# Side-chain replacements in a minibinder for a pneumococcal protein

The target is a peptidoglycan binding-like domain-containing protein from Streptococcus pneumoniae.

Target sequence: MVDRARMLLVQHFLHAFGILHNAPDGSWGPISINACKFYQAHNNLQQTGLPDEATFVSIVNKSFLAGSR

Starting binder sequence: SNEEIRFDRSFLRVLEQILNKLERGQEQGVPAEIKLRTVKRVLGVVKEILRAAVEAGDDPERIRILREIVRVLERIIKVLERIIAEQRAAAQQ

Modelled complex:
Amino acid sequence: MVDRARMLLVQHFLHAFGILHNAPDGSWGPISINACKFYQAHNNLQQTGLPDEATFVSIVNKSFLAGSR
Amino acid sequence: SNEEIRFDRSFLRVLEQILNKLERGQEQGVPAEIKLRTVKRVLGVVKEILRAAVEAGDDPERIRILREIVRVLERIIKVLERIIAEQRAAAQQ
């Protein structure tokens, strides 16, 4: 399972996208799970609700790369 | 752990790709000001992770990767600041 630091990093990028509305705090509760699933669903990723490596790389990449694939 | 190192290495790799594209003026996702704010916050988080890892005597390879992530994030910040200054200058013409 991922640690708090990874969760916090992912939350900052979800927050930047406007998907996560609460301040990043490193806690992976229902709000973070749903935001993660929303991102995953819209980016053709497995909807785990977890900040796995594939999801994290996708989020960081998409945030900076003008909607590229 | 090996999983942590793999994750951090993947993070470093994607940040290096982003830096390269930003330096070349490539397309961007969210507005540059949001990128800058986000990267500054992320830099703070990574610096805290690095400090804790050093204090705990974590795997030297992980510490090396975390230091590289900090260095790349700092460079991304400088490039983003330049991009924002250029955008503001253009908007005033």
């Amino acid at each position: 399972m991922v640690d708090r630091a990874r969760m916090l990093l992912v939350q900052h990028f979800l927050h930047a996208f406007g998907i996560l509305h609460n301040a990043p705090d490193g806690s992976w509760g229902p709000i973070s799970i749903n935001a993660c699933k929303f991102y995953q669903a819209h980016n053709n990723l497995q909807q785990t609700g977890l900040p796995d490596e594939a999801t994290f790389v996708s989020i960081v990449n998409k945030s900076f790369l003008a909607g590229s694939r | 752990s090996n999983e942590e190192i793999r994750f951090d290495r993947s993070f470093l790799r994607v940040l290096e790709q982003i830096l390269n594209k930003l330096e070349r003026g490539q397309e961007q996702g969210v507005p540059a000001e949001i990128k800058l704010r986000t990267v500054k916050r992320v830099l703070g988080v990574v610096k805290e992770i690095l400090r804790a890892a050093v204090e705990a005597g974590d795997d030297p390879e992980r510490i090396r990767i975390l230091r590289e992530i900090v260095r790349v994030l700092e460079r991304i910040i400088k490039v983003l600041e330049r991009i924002i200054a250029e955008q503001r200058a253009a908007a005033q013409q």

All structures and binding effects described here are computed, not measured.

## Arg6Lys, Val14Ile and Val39Ala

In the binder's first helix, Arg6 grazes target Glu53 and Val14 meets target Val57, Val60 and Asn61, while second-helix Val39 touches target Phe64. What do these replacements do?

Prediction: Binding is essentially unchanged. Ile14 keeps the target valines but loses Asn61, and Ala39 still reaches target Phe64, suggesting some latitude in size. The starting binder remains the working design.

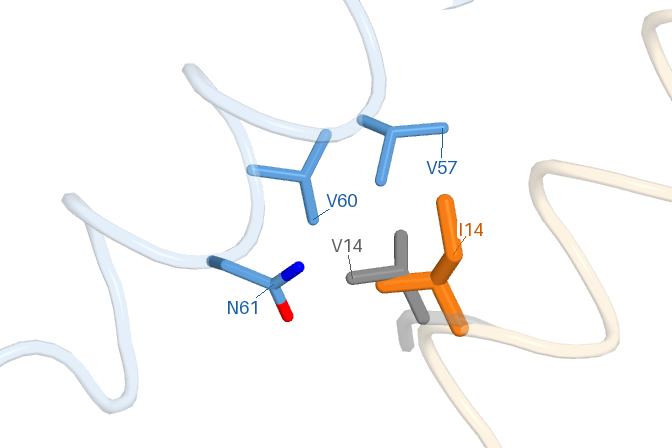
Val14Ile beside target Val57, Val60 and Asn61, with the old side chain gray, the new one orange and target residues blue. The close-ups each come from a single predicted structure, whose polar contacts are dashed; the text goes by what most predictions agree on, which may be fewer bonds.

## Val30Leu

Binder loop residue Val30 touches target Phe17 and shares a backbone hydrogen bond with target Ser63. What does a longer side chain do?

Prediction: The effect is positive, and this candidate becomes the working design. Leu30 keeps both interactions and also rests against target Ala16 and Ser63, probably filling this largely nonpolar patch better. Nearby, binder Gln28 gains a backbone hydrogen bond to target Phe64.

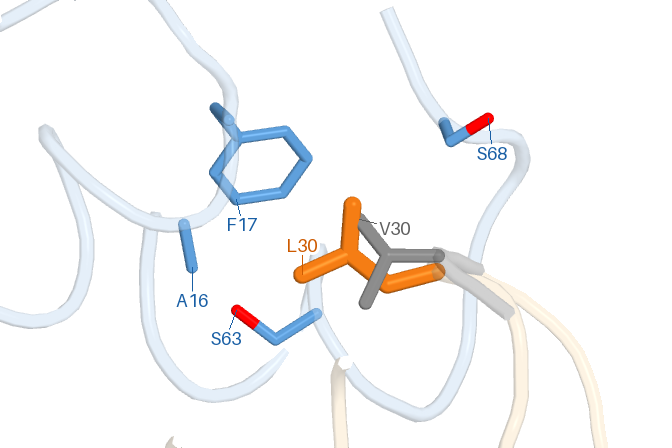
Val30Leu with target Ala16, Phe17 and Ser63.

## Gln28Gly, Val39Ala and Lys40Gln

Besides that bond, the binder's Gln28 touches target Leu65 and Ala66. Val39 meets target Phe64, and Lys40 has no lasting partner. How do smaller residues fare?

Prediction: They strongly stabilize the complex, and all are carried forward. Gly28 only skims the target, but binder Glu27 and Lys35 gain hydrogen bonds to the backbone of target Ala66 and Phe64, respectively. Ala39 keeps its contact and Gln40 makes none. Glycine's flexibility may let the loop settle, though its contribution is not isolated.

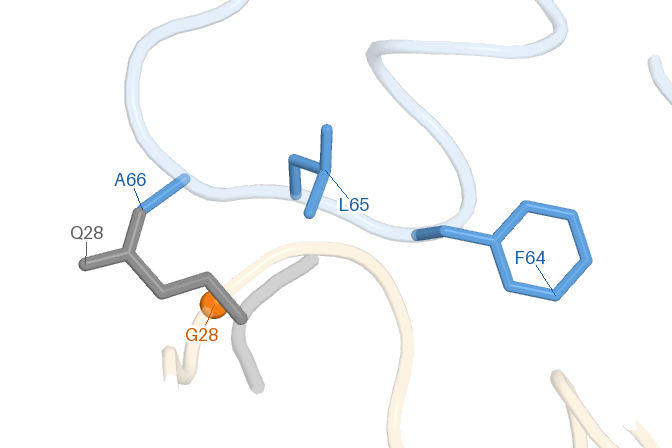
Gln28Gly with target Phe64, Leu65 and Ala66.

## Phe7Tyr, Thr38Ile and Leu80Phe

The binder's first-helix Phe7 lies against target Arg6 and Phe56, second-helix Thr38 meets target Phe13 and Ala16, and third-helix Leu80 brushes target Phe64. What follows from enlarging them?

Prediction: Binding is sharply reduced, and the working design stays. Tyr7 keeps its partners, while Ile38 and Phe80 both press on target Phe64. Binder Leu30 loses target Ala16 and Ser63, so crowding around Phe64 may displace the loop.

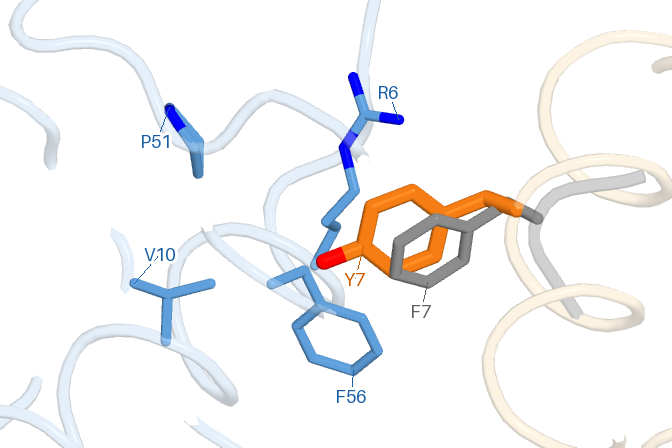
Phe7Tyr with target Arg6 and Phe56.

## Gln87Glu

Gln87, in the binder's third helix, has no regular contact with the target. Does a negative charge here matter?

Prediction: The effect is neutral, and the replacement is not kept. Glu87 also stays clear of the target, which probably explains the indifference.

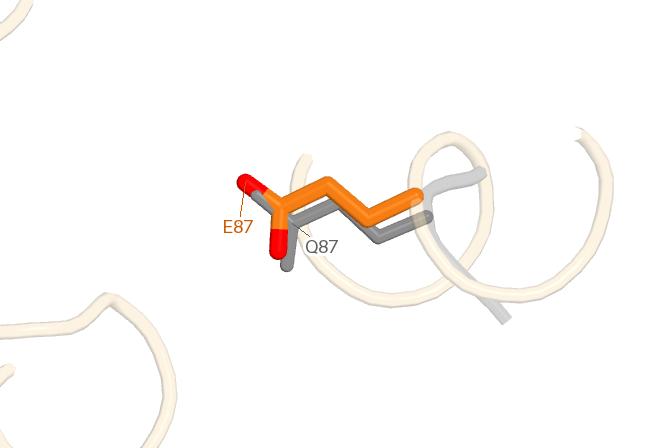
Gln87Glu, with no target residue near enough to draw.

## Phe11Trp, Gly28Leu, Leu30Val and Lys35Arg

The binder's first-helix Phe11 touches target Leu9 and Phe56. In the loop, Gly28 skims the target and Leu30 holds target Ala16, Phe17 and Ser63, while second-helix Lys35 bonds to target Phe64. How does this combination fare?

Prediction: It is highly unfavorable and is set aside. Trp11 adds target Val60 and Arg35 preserves the bond, but neither Leu28 nor Val30 keeps a steady contact. Binder Glu27 also loses its hydrogen bond, pointing to loop detachment as the likely cost.

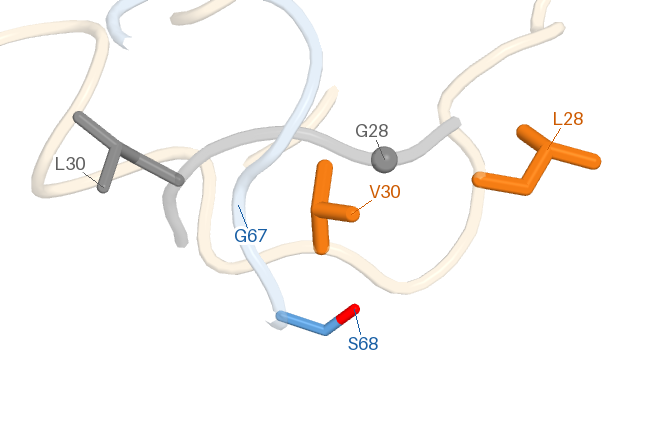
Leu30Val and Gly28Leu near target Gly67 and Ser68, with the old binder laid onto the new pose.

## Ser10Trp, Leu30Ile and Leu80Trp

Ser10, in the binder's first helix, hydrogen-bonds to target Glu53. Leu30 anchors the loop at target Phe17, and Leu80 brushes target Phe64. What happens with tryptophans and a differently branched loop residue?

Prediction: The effect is strongly negative, so nothing is kept. No reliable binding arrangement emerges, leaving no contacts to interpret. The tryptophans may be too bulky, but any of the replacements could be responsible.

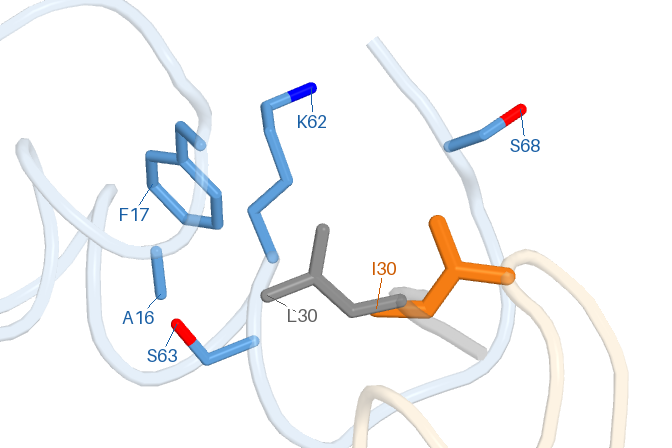
Leu30Ile with target Ala16, Phe17 and Ser63.

## Phe7Ile, Lys35Asn and Val45Trp

The binder's Phe7 meets target Arg6 and Phe56, Lys35 bonds to target Phe64, and second-helix Val45 sits against target Leu8 and Leu9. What comes of replacing them together?

Prediction: The complex is greatly destabilized, and the working design stands. The binder's placement is too uncertain to assign contacts. Asparagine may be too short for lysine's bond, or tryptophan too large for valine's place.

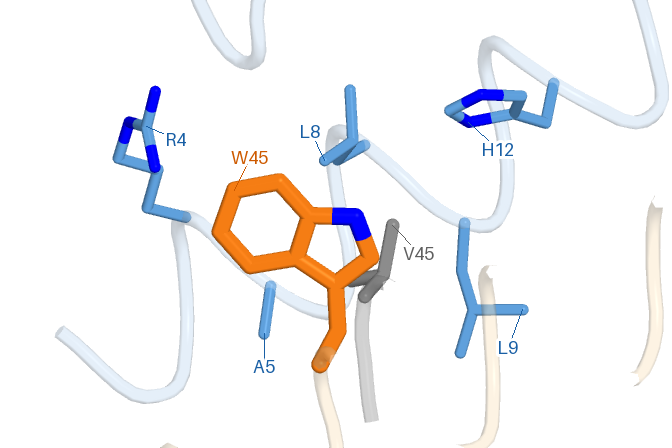
Val45Trp with target Leu8, Leu9 and His12.

## Ile18Asn, Gly28Ala and Leu30Arg

The binder's first-helix Ile18 lies against target Val60, Phe64 and Leu65. Gly28 skims that last pair, and Leu30 covers target Ala16, Phe17 and Ser63. How does a more polar candidate do?

Prediction: Binding is reduced, and the candidate is dropped. Asn18 hydrogen-bonds to target Asn61 and the Leu65 backbone but loses Val60. Ala28 makes only glancing contact, and Arg30 retains just target Phe17. The new bonds apparently cannot repay the lost nonpolar and backbone contacts.

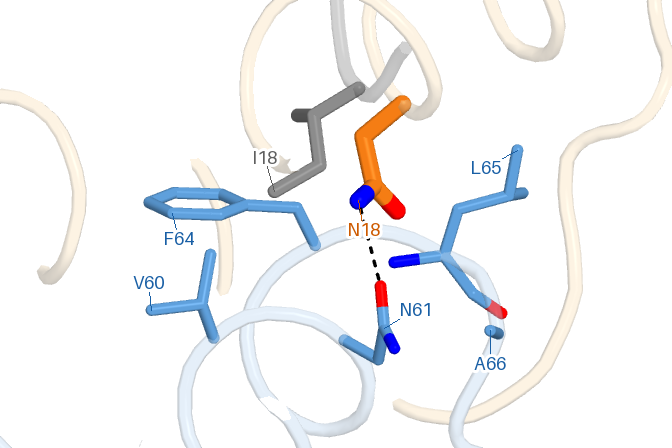
Ile18Asn with target Val60, Asn61, Phe64 and Leu65.

## Phe7Pro, Gly29Ala, Ala39Arg and Val46Glu

The binder's Phe7 touches target Arg6 and Phe56, and Ala39 touches target Phe64. Loop residue Gly29 grazes target Lys62 through Ala66, and second-helix Val46 grazes target Leu9. What do these replacements bring?

Prediction: Their effect is markedly negative, and none is retained. The binder shifts. Arg39 bonds to the backbone of target Ser63 and Phe64, and Glu46 forms a salt bridge with target Arg6. However, Pro7 loses target Phe56, Ala29 hardly makes contact, and binder Leu30 leaves target Ala16 and Phe17. The lost packing probably outweighs the polar gains.

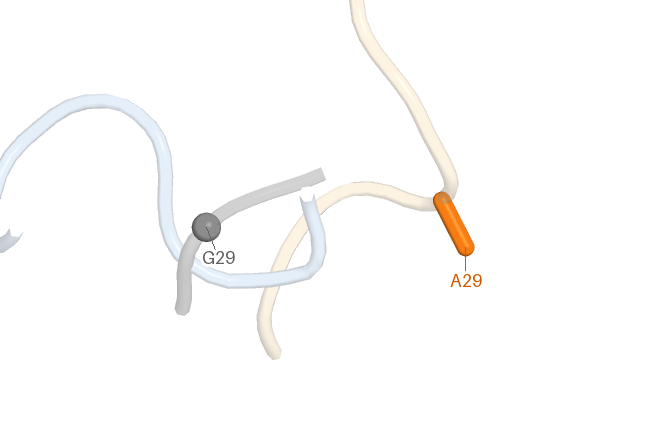
Gly29Ala, with the old binder laid onto the new pose and no target residue close enough to draw.

## Val45Phe

Binder Val45 rests against target Leu8 and Leu9. What does an aromatic ring do here on its own?

Prediction: It is strongly unfavorable and is not adopted. Phe45 keeps both leucines and adds target His12, yet farther away binder Ile34 loses target Ala16 and Glu27 loses its backbone bond. The ring may wedge the second helix away from the target.

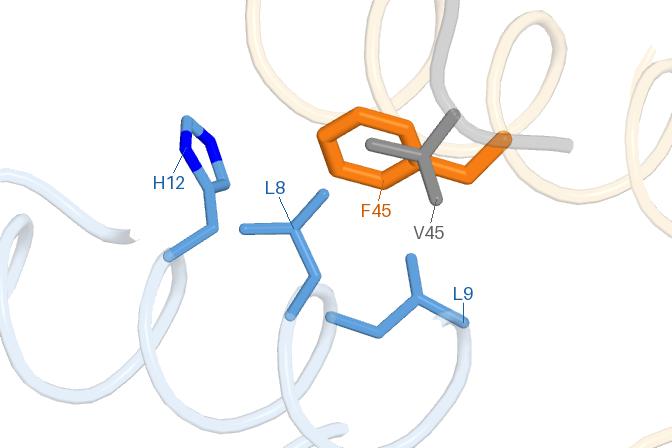
Val45Phe with target Leu8, Leu9 and His12.

## Val14Thr, Gln17Asn, Glu68Arg and Val79Leu

The binder's Val14 touches target Val57 and Val60. First-helix Gln17 and third-helix Glu68 and Val79 have no steady target partners. Do these replacements affect binding?

Prediction: Binding is improved, making this the working design. Thr14 keeps only target Val60, Asn17 lightly brushes target Asn61 and Leu65, and Arg68 and Leu79 remain out of contact. The contacts do not explain the gain.

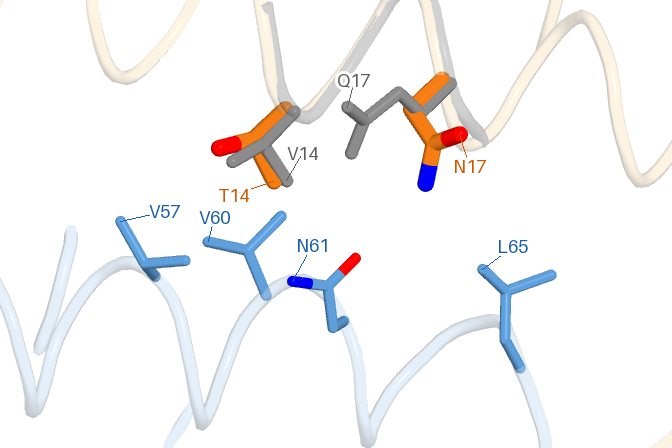
Val14Thr and Gln17Asn with target Val57, Val60, Asn61 and Leu65.

## Glu3Arg, Glu27Val, Val42Ile and Val45Tyr

The binder's first-helix Glu3 forms a salt bridge with target Arg6, and loop residue Glu27 bonds to target Ala66. In the second helix, Val42 meets target Phe13 and Val45 meets target Leu8 and Leu9. How does this candidate compare?

Prediction: It severely destabilizes the complex and is discarded. Arg3 forfeits the salt bridge and Val27 the backbone bond. Ile42 adds target Leu9 and Phe64, but Tyr45 loses Leu9. Binder Ile34 and Thr38 leave target Ala16, consistent with a ring at position 45 again prying the helix away.

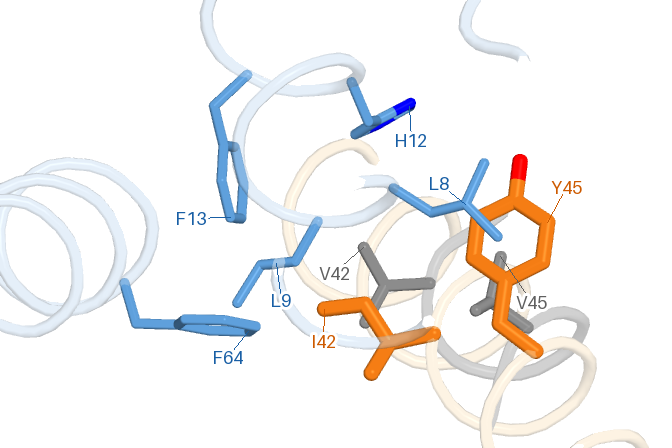
Val45Tyr and Val42Ile with target Leu8, Leu9, Phe13 and Phe64.

## Phe11Trp, Leu30Tyr and Ile34Val

The binder's Phe11 touches target Leu9 and Phe56, while Leu30 and second-helix Ile34 share target Ala16. What results from resizing them?

Prediction: The effect is negative, leaving the working design in place. Trp11 keeps the same partners. Tyr30 still touches target Phe17 and Ser63 but loses the backbone bond, and neither it nor Val34 holds target Ala16. A poorer fit at this patch seems likely.

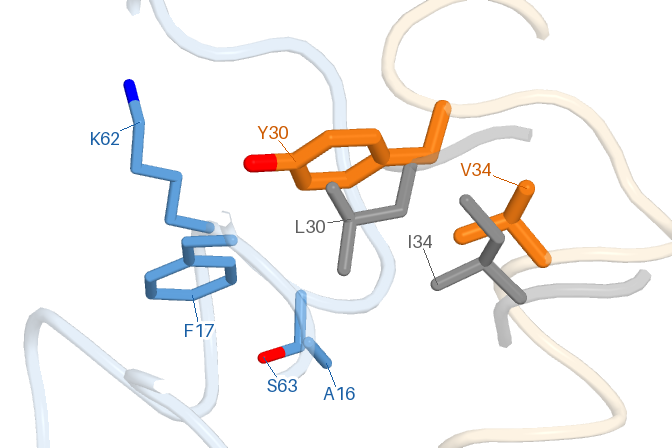
Leu30Tyr and Ile34Val with target Ala16, Phe17 and Ser63.

## Lys21His

Lys21, in the binder's first helix, leans against target Leu65. What changes with histidine?

Prediction: Binding stays about the same, and lysine is retained. His21 also touches target Leu65, so either side chain seems adequate. Binder Glu27 loses its bond to target Ala66, suggesting that this bond alone is not decisive.

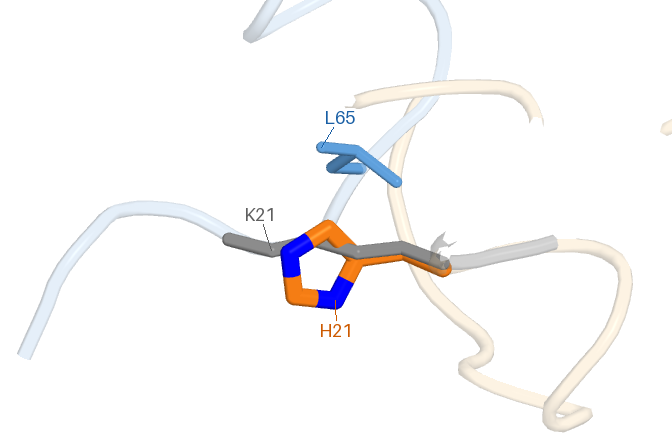
Lys21His with target Leu65.

## Ser10Lys, Thr14Tyr, Lys21Phe and Gly28Val

The binder's Ser10 bonds to target Glu53, Thr14 touches target Val60, and Lys21 and Gly28 lie by target Leu65. How do larger residues fare?

Prediction: Binding is greatly reduced, and they are not kept. Lys10 forms a salt bridge with target Glu53, and Phe21 keeps Leu65. Tyr14 trades target Val60 for Val57 and Asn61, while Val28 only grazes the target. Binder Ile18 loses target Val60 and Leu30 loses Ala16, so bulk at 14 or 28 may disturb the fit.

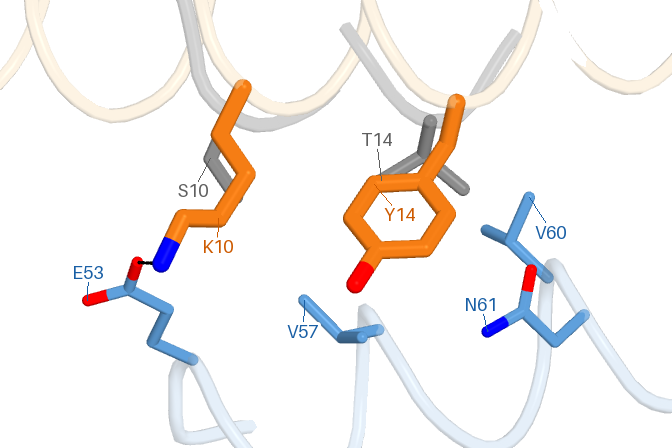
Ser10Lys and Thr14Tyr with target Glu53, Val57, Val60 and Asn61.

## Phe7His, Ser10Lys, Thr14Ile and Arg41Asp

The binder's Phe7 meets target Arg6 and Phe56, Ser10 bonds to target Glu53, Thr14 touches target Val60, and second-helix Arg41 touches target His12. What is the combined effect?

Prediction: It is roughly neutral, so the working design stays. His7 hydrogen-bonds to target Arg6 but loses Phe56. Lys10 pairs with target Glu53, Ile14 adds Val57, and Asp41 keeps His12. Gains and losses may cancel, and Lys10 seems unlikely to explain the previous candidate's decline by itself.

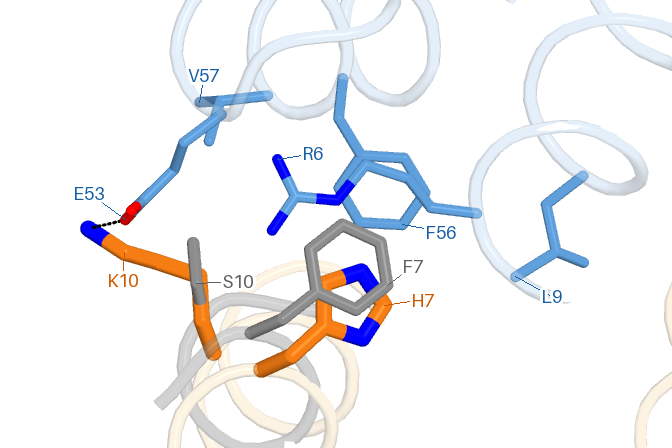
Phe7His and Ser10Lys with target Arg6, Glu53, Phe56 and Val57.

## Glu4Gln

Glu4, in the binder's first helix, has no steady contact, though it lies near target Asp3 in the starting design. What does removing its charge do?

Prediction: Binding is effectively unchanged, and glutamate stays. Gln4 hydrogen-bonds to target Asp3, but such a peripheral bond probably adds little in competition with water.

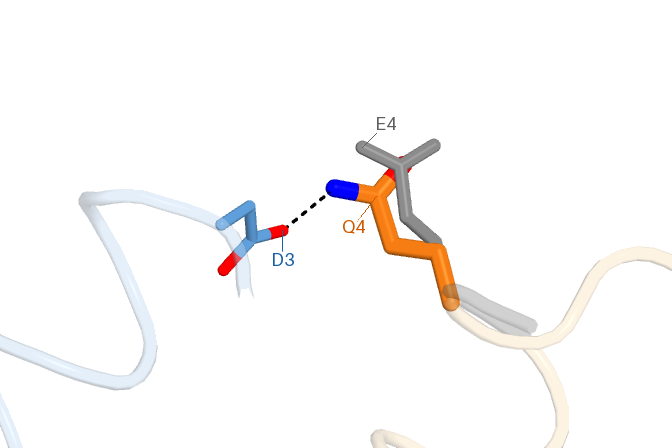
Glu4Gln with target Asp3.

## The final design

The best design carries Val14Thr, Gln17Asn, Gln28Gly, Val30Leu, Val39Ala, Lys40Gln, Glu68Arg and Val79Leu. It is predicted to bind far better than the starting binder, with a confidently modelled interface.

Final binder sequence: SNEEIRFDRSFLRTLENILNKLERGQEGGLPAEIKLRTAQRVLGVVKEILRAAVEAGDDPERIRILRRIVRVLERIIKLLERIIAEQRAAAQQ

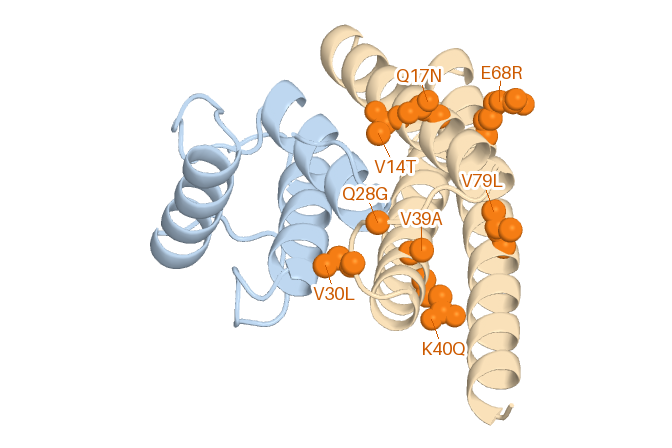
The final complex, with the target pale blue, the binder pale orange and side chains that differ from the start as orange spheres.

## What this target wants from a binder

The predictions favor a closely fitted, mostly nonpolar interface. Binder Phe7 and Phe11 cover target Phe56, Ile18 meets target Val60, Phe64 and Leu65, and Ile34, Thr38, Val42, Val45 and Ile49 follow the target helix from Ala5 to Ala16. Binder Glu3, Ser10 and Lys35 supply polar links to target Arg6, Glu53 and the Phe64 backbone.

The clearest computed preferences are leucine at binder position 30, against target Ala16, Phe17 and Ser63, and compact valine at 45. Glycine at 28, alanine at 39 and a modest side chain at 14 are also favored, though only tested in combinations.

The predictions argue against aromatic rings at binder position 45 and, less directly, against bulk at 28 or crowding around target Phe64. Extra hydrogen bonds and salt bridges bring no predicted gain when the nonpolar fit is lost.